# Fitting an antibody to a DUF3253 domain-containing protein

The target is a DUF3253 domain-containing protein from Actinomycetes: MPDHPSADELRAEILRIAEQRGSDKTLCPSEAARGLGGDTWRDLMPEARRIAFDLAGEGLVDVTQHGDRVEPGVRGPIRIRWVGEPG

The starting binder is an antibody Fv, with heavy and light variable domains: VH: QVQLLESGGKLVKPGGSLRLSCAASGFTSRNFHTIWIRQAPGKGLEWISYILSRVDVTIYADSLMGRFTISRDNAKNSLYLQMNSLRTEDTAVYYCARTKQGYNRDSGGGKIEYHWGQGTLVTVSS VL: DIVMTQSPLSLPVTPGEPASISCRSSQSLLTSIGNTFLEWYLQKPGQSPQLLIYLVSNRYSGVPDRFSGSGSGTDFTLKISRVEAEDAGVYYCMQSFVVRYTFGGGTKVEIK

Backbone model:
Amino acid sequence: MPDHPSADELRAEILRIAEQRGSDKTLCPSEAARGLGGDTWRDLMPEARRIAFDLAGEGLVDVTQHGDRVEPGVRGPIRIRWVGEPG
Amino acid sequence: QVQLLESGGKLVKPGGSLRLSCAASGFTSRNFHTIWIRQAPGKGLEWISYILSRVDVTIYADSLMGRFTISRDNAKNSLYLQMNSLRTEDTAVYYCARTKQGYNRDSGGGKIEYHWGQGTLVTVSS
Amino acid sequence: DIVMTQSPLSLPVTPGEPASISCRSSQSLLTSIGNTFLEWYLQKPGQSPQLLIYLVSNRYSGVPDRFSGSGSGTDFTLKISRVEAEDAGVYYCMQSFVVRYTFGGGTKVEIK
């Protein structure tokens, strides 16, 4: 099997890291991409970004810039924050 | 009391199929993740799958070459590992484990927990 | 996948003496928020693996304080300050830094 991670793997890794950090911390999509993609991690960035907004649409995370929620189509770096089911 | 119980291991011939079960009880939160790990006789531990139950995503080790699949029965709090096209190198004790690795700010910090079953032996031999 | 390399493969120890086991990862296990996802397991003869250490240096519930973990980034060490007979078994390091978990090859500790 190649070292090319799937969309499902990226989705799982984003959720795993977000939940691990909780609602008071964030991650950049590159953190999931780098962990899974090794030297080719940048190729995963468009899909990681798309998945982040899909997860936000599902209510599992927030996508933010400078702490404010943003919608798909914004320019620039984004952060992902766990929302999930409260404990 | 958290408990995990694997079952279904037995002797099968090469090319055969087998379904293992992992039954869980005492888990009150959905923030656990399930992993399957196997150990060939006299060998080390090998991770074979990771299950993120919250979003129904399963990741498999490449070494399985697509021959195994996970299904679940949430009503019975059970996972099933369907093993097809079995080979002699699949002979191993199969463990399921559940892990909690996250921190939740609102809970005052997380505690890592691991719960392992006792394992179930699968023997693939002519 | 992240490769985890342990040494030694076998470690005979006289009761009461210290023991030290090394683990190296093929990439850093340190996250951007400062956590390092390296764990140590012990599998005693005939038993399921049990967690000893998580996040490099934290002892799991019930683990005696003679067990300690240390390390950073890619290089990790498990120490047993005074080995007892019940410490015999195979020790594994494992990374949980990425979803495709991997184990070291194991270190068999034998009590002489």

The site is largely helical. One stretch, from Asp8 to Arg21, mixes charged side chains with nonpolar Ala12 and Leu15. Another includes Glu31, Arg34, Gly35 and Leu36, while Trp82 and Glu85 contribute from near the C-terminus.

Binder residues carry H: for the heavy chain or L: for the light, and target residues have no prefix. Numbering is sequential along each chain. All structures and binding effects here come from evaluating computer-built interfaces, not from measurement.

## The heavy-chain loops

Does mutating H:arginine 54 to alanine bring stronger binding than the starting design's? No, predicted binding is about the same, and the start remains the best design so far. The starting antibody has no reliable placement on the target, so there are no old contacts to compare. The alanine, in CDR-H2, makes no lasting contact.

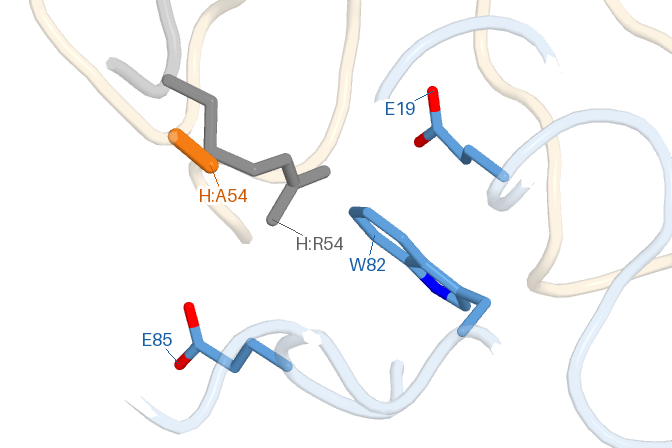
H:arginine 54 to alanine is shown near Glu19, Trp82 and Glu85, with the old side chain gray, the new one orange and target residues blue. Here and below, any dashes link polar atoms that lie close in one sampled model; the description keeps to bonds found in a majority of the models.

If the H:isoleucine 59 to glycine variant were made, would it lose grip on the target? Yes, its grip is expected to loosen. Glycine removes a hydrophobic side chain and makes the CDR-H2 backbone more flexible. Either could matter, but neither design settles into a clear pose.

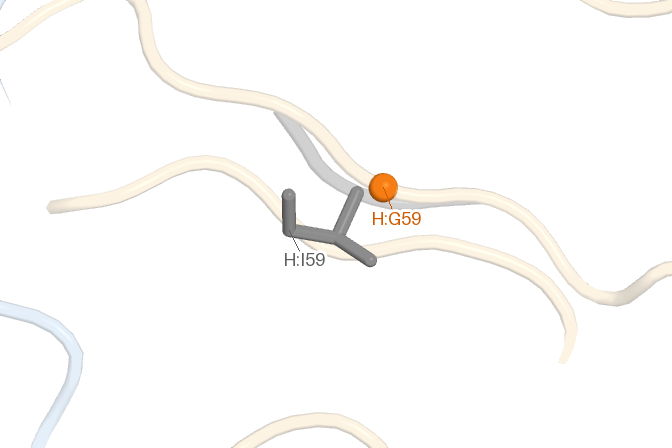
H:isoleucine 59 to glycine is shown with the old binder laid onto the new pose.

## The heavy-chain tyrosines and CDR-L1

What consequence does mutating H:tyrosine 103 to alanine and L:isoleucine 33 to serine have for binding? Predicted binding becomes weaker. Both mutations shed packing surface, in CDR-H3 and CDR-L1 respectively. They arrive together and the complex remains uncertain, so neither can be singled out.

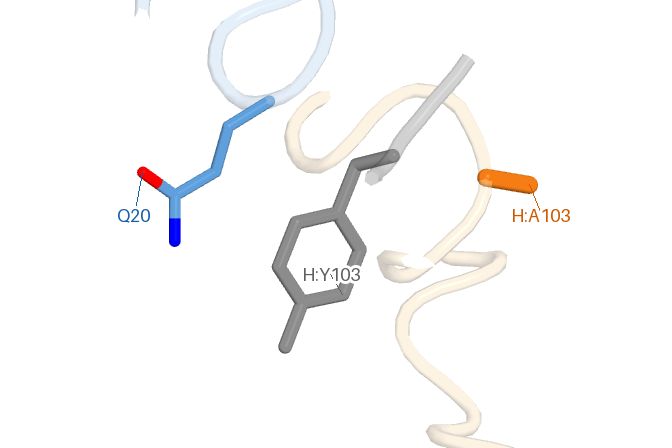
H:tyrosine 103 to alanine is shown near target Gln20.

If the binder carried L:isoleucine 33 to lysine, would its binding get stronger? No, it is predicted to weaken instead. A flexible, charged side chain replaces a branched, nonpolar one. This position may prefer hydrophobic character, which also fits the serine variant, though neither offers trustworthy contacts.

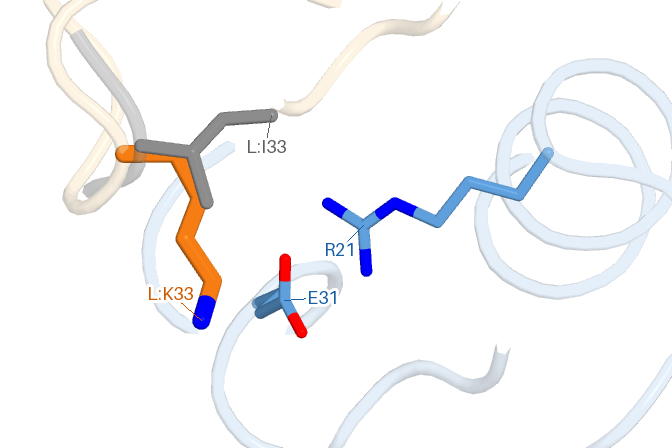
L:isoleucine 33 to lysine is shown near target Arg21 and Glu31, with the old binder laid onto the new pose.

Does mutating H:tyrosine 50 to serine bring stronger binding than the best design so far? No, modelled binding weakens. Serine keeps a hydroxyl but gives up the ring, suggesting that bulk or reach matters here in CDR-H2. The pose is unresolved both before and after.

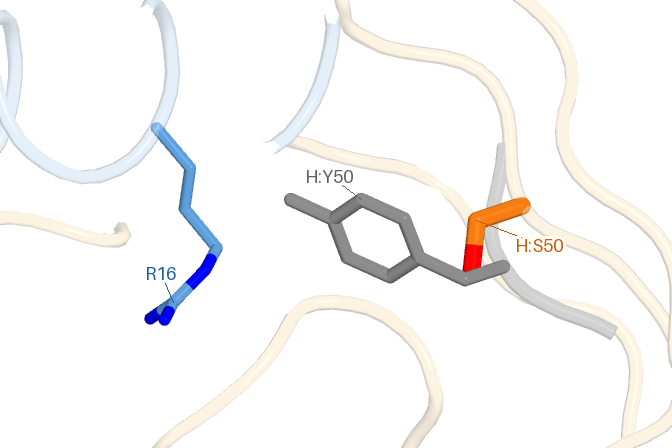
H:tyrosine 50 to serine is shown beside target Arg16.

## CDR-L3 and the helix around Glu13

If the L:valine 99 to tryptophan variant were made, would it lose grip? Yes, its computed grip loosens, and the starting design stays ahead. With no dependable pose, contacts cannot explain the loss. Tryptophan's rigid double ring may simply be too large.

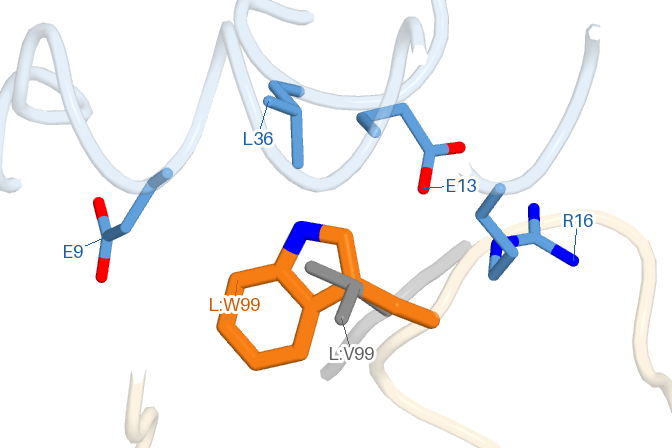
L:valine 99 to tryptophan is shown among target Glu9, Glu13, Arg16 and Leu36.

What does mutating L:valine 99 to isoleucine do to binding? Predicted binding becomes far stronger, making this the best design so far. Where the valine design has no clear placement, L:Ile99 rests against Ala12, Glu13 and Arg16, and its backbone hydrogen-bonds to Glu13. Isoleucine keeps valine's branching and adds one carbon, plausibly enough to meet the helix without tryptophan's bulk.

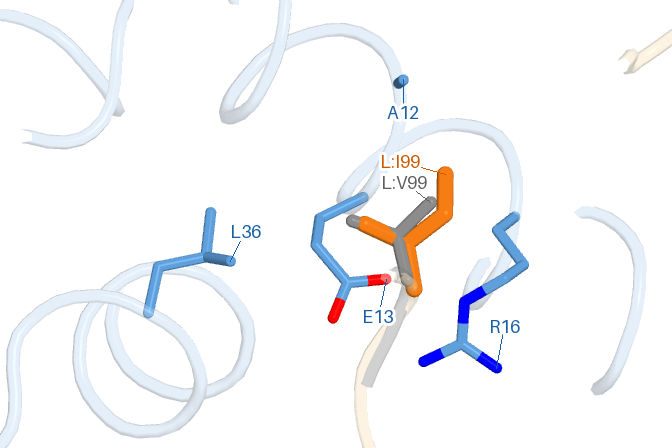
L:valine 99 to isoleucine is shown among target Ala12, Glu13, Arg16 and Leu36.

## CDR-H1, CDR-L1 and CDR-H2

If this binder carried H:arginine 30 to isoleucine and L:phenylalanine 37 to histidine, would binding get stronger? No, it is predicted to stay about the same, and neither mutation is kept. H:Arg30 forms a salt bridge with Glu85, whereas isoleucine finds no steady partner. L:Phe37 lies against Gln20, which histidine only grazes, and H:Leu52 loses its packing against Leu15 and Arg16. The contacts do not explain why these losses cost so little.

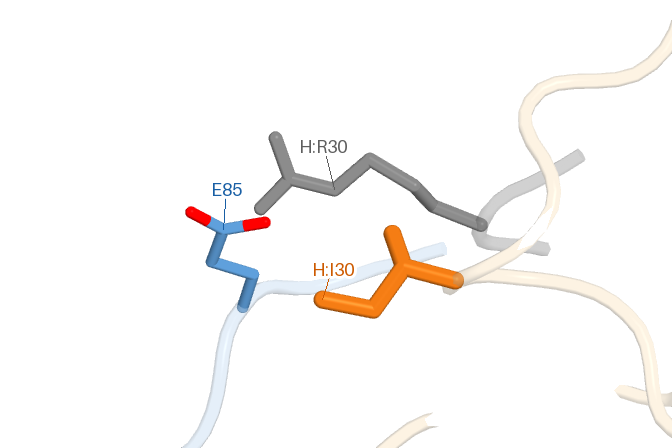
H:arginine 30 to isoleucine is shown near target Glu85.

Does mutating H:valine 55 to isoleucine and L:threonine 31 to isoleucine improve on the best design so far? No, predicted binding is far weaker. H:Val55 sits against Leu15 and Leu60, while its replacement meets Arg11 and Leu15. At L:31, a glancing contact moves from Arg21 to Glu31. The pose shifts, breaking the H:Arg30 salt bridge to Glu85 and separating H:Leu52 from Arg16 and H:Arg54 from Trp82. Added bulk at either position may push the antibody out of alignment.

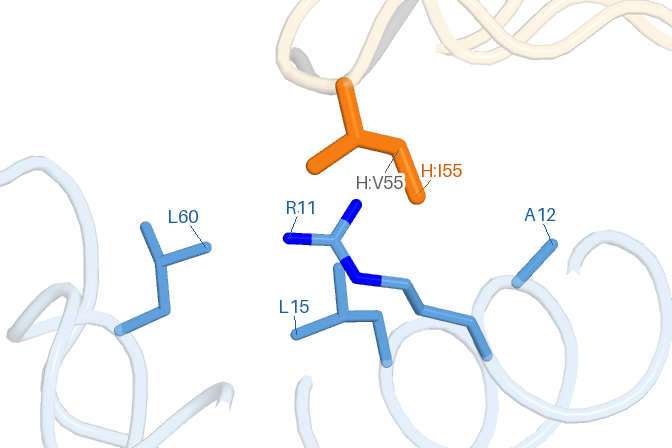
H:valine 55 to isoleucine is shown near target Arg11, Ala12, Leu15 and Leu60, with the old binder laid onto the new pose.

If the H:valine 57 to leucine variant were made, would it lose grip? No, its grip is expected to tighten, and it becomes the best design so far. Valine only brushes Arg11 and Ala12, but leucine packs against both and reaches Asp8. Its extra length probably closes a gap over Ala12 and the carbon portions of the charged neighbors, outweighing H:Leu52's lost contact with Leu15 and Arg16.

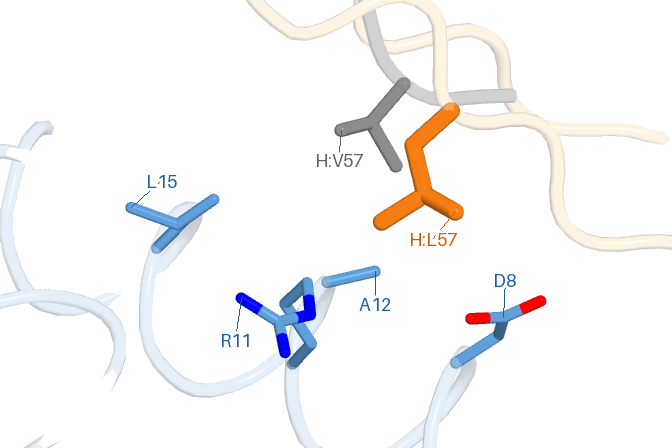
H:valine 57 to leucine is shown beside target Asp8, Arg11, Ala12 and Leu15.

## The surface around Ala12

What consequence does mutating H:glycine 102 to serine and L:isoleucine 99 to aspartate have? Computed binding becomes far weaker. Beforehand, H:Gly102 grazes Gln20 and L:Ile99 rests on Ala12, Glu13 and Arg16; afterward, the antibody cannot be reliably placed. Aspartate may sacrifice packing while repelling Glu13, and serine may restrict the shape of CDR-H3. This variant cannot separate those effects.

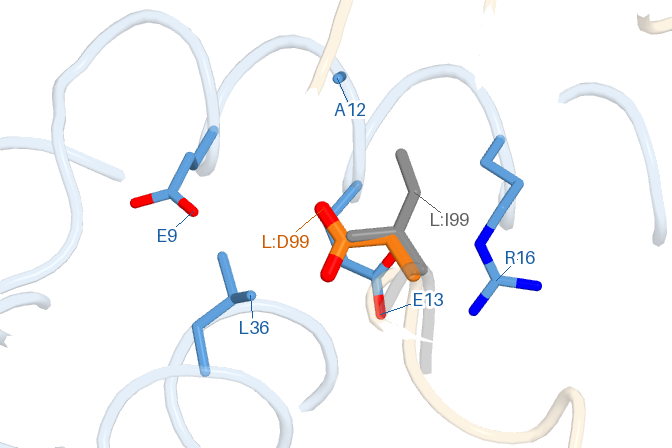
L:isoleucine 99 to aspartate is shown near target Ala12, Glu13 and Arg16, with the variant laid onto the earlier design's pose.

If the binder carried H:isoleucine 59 to lysine, would binding get stronger? No, it is predicted to weaken sharply. Isoleucine lies against Asp8, Glu9 and Ala12, and with lysine the defined pose disappears. A positive charge looks attractive beside two acids, but this result and the glycine variant together suggest that nonpolar packing matters more here.

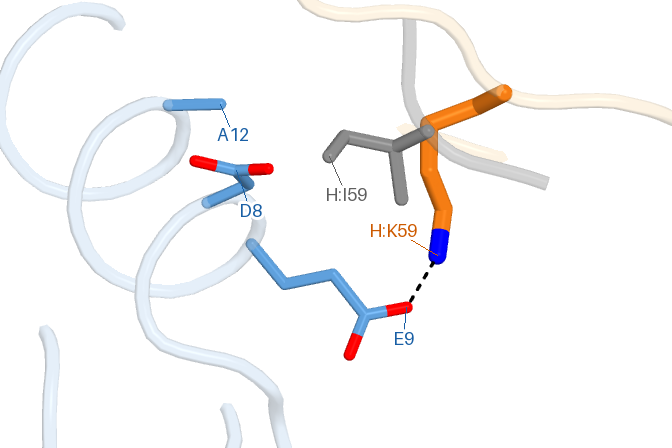
H:isoleucine 59 to lysine is shown beside target Asp8, Glu9 and Ala12.

## Around Glu19, Gln20 and Gly35

Does mutating H:arginine 54 to tyrosine bring stronger binding than the best design so far? No, predicted binding roughly matches it, so arginine stays. Arginine forms a salt bridge with Glu19, leans on Trp82 and hydrogen-bonds to the Glu85 backbone. Tyrosine hydrogen-bonds to Glu19 and packs against all three. Elsewhere, H:Leu52 replaces H:Val55 against Leu15, and L:Arg100 gains packing with Glu9. The exchanges appear to balance.

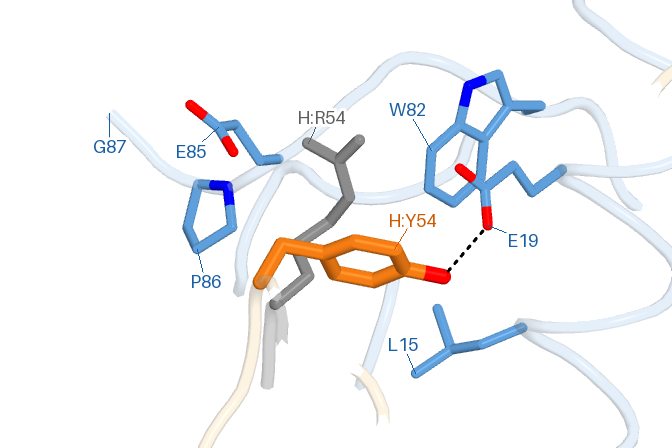
H:arginine 54 to tyrosine is shown near target Leu15, Glu19, Trp82 and Glu85.

If a variant combined L:phenylalanine 37 to serine with L:valine 98 to serine, would it lose grip? No, its modelled grip tightens, and both mutations join the best design so far. L:Ser37 gives up the ring's contact with Gln20, while L:Ser98 keeps valine's packing against Gly35 and adds a hydrogen bond to its backbone. H:Gln101 now hydrogen-bonds to the Gln20 backbone, H:Gly102 bonds backbone to backbone with Glu19, and H:Leu52 regains Leu15. Removing the ring may let CDR-H3 settle closer, but the credit belongs to the pair.

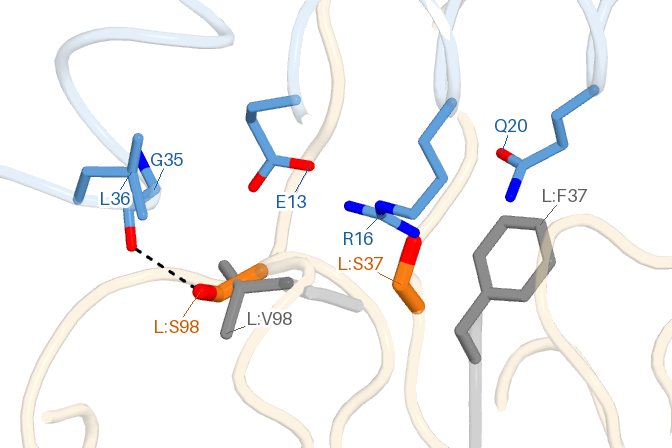
L:valine 98 to serine and L:phenylalanine 37 to serine are shown with target Arg16, Gln20, Gly35 and Leu36.

How does mutating H:histidine 33 to alanine and H:arginine 54 to tyrosine affect binding? Predicted binding becomes weaker, and neither mutation is kept. Alanine loses histidine's hydrogen bond and packing with Glu19. Tyrosine trades arginine's Glu19 salt bridge and bonds to the Glu85 and Pro86 backbones for a Glu19 hydrogen bond and packing against Trp82 and Glu85. CDR-H3 loses its newly gained backbone bonds, and H:Gln101 leaves Glu19, although it gains a bond to the Gln20 side chain. Tyrosine alone changes little in the earlier design, so losing histidine is the likelier cause, though that mutation is never tested alone.

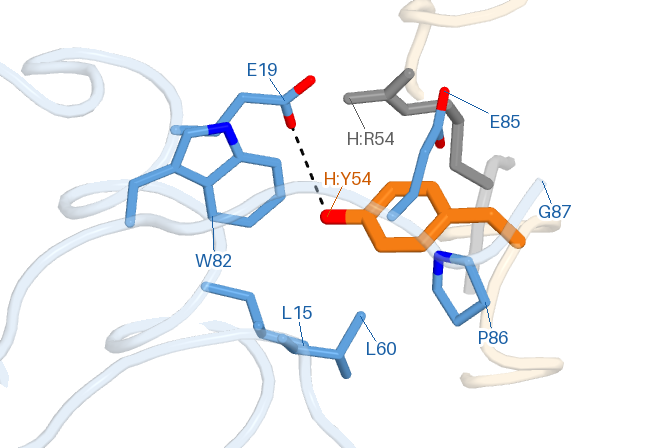
H:arginine 54 to tyrosine is shown near target Glu19, Trp82, Glu85 and Pro86.

## The whole interface

The best design overall combines H:valine 57 to leucine, L:phenylalanine 37 to serine, L:valine 98 to serine and L:valine 99 to isoleucine. It has a well-defined modelled interface and is predicted to bind far better than the start.

Its sequence is: VH: QVQLLESGGKLVKPGGSLRLSCAASGFTSRNFHTIWIRQAPGKGLEWISYILSRVDLTIYADSLMGRFTISRDNAKNSLYLQMNSLRTEDTAVYYCARTKQGYNRDSGGGKIEYHWGQGTLVTVSS VL: DIVMTQSPLSLPVTPGEPASISCRSSQSLLTSIGNTSLEWYLQKPGQSPQLLIYLVSNRYSGVPDRFSGSGSGTDFTLKISRVEAEDAGVYYCMQSFSIRYTFGGGTKVEIK

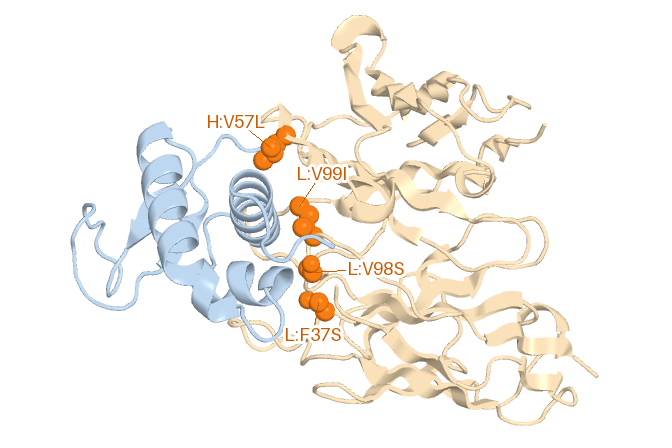
The final complex shows the target in pale blue and the binder in pale orange, with mutated side chains as orange spheres.

The predictions favor closely fitted aliphatic side chains around target Ala12: isoleucine at L:99 and H:59, and leucine at H:57. They also support keeping H:Tyr50 against Arg16, L:Ile33 against Arg21 and Lys25 and, less certainly, compact H:Val55 against Leu15 and Leu60.

Around Glu19 and Gln20, they favor hydrogen-bonding partners, supplied by H:His33, H:Gln101 and the H:Gly102 backbone, while H:54 accepts arginine or tyrosine. Small, polar serines at L:37 and L:98 are favored as a pair, with L:Ser98 bonding to Gly35.

They disfavor tryptophan at L:99, glycine or lysine at H:59, serine at H:50 and lysine at L:33. Paired mutations also caution against aspartate at L:99, alanine at H:33, and enlarging H:55 and L:31 together. Although the helix around Ala12 is highly charged, the predictions there reward nonpolar side chains of suitable size.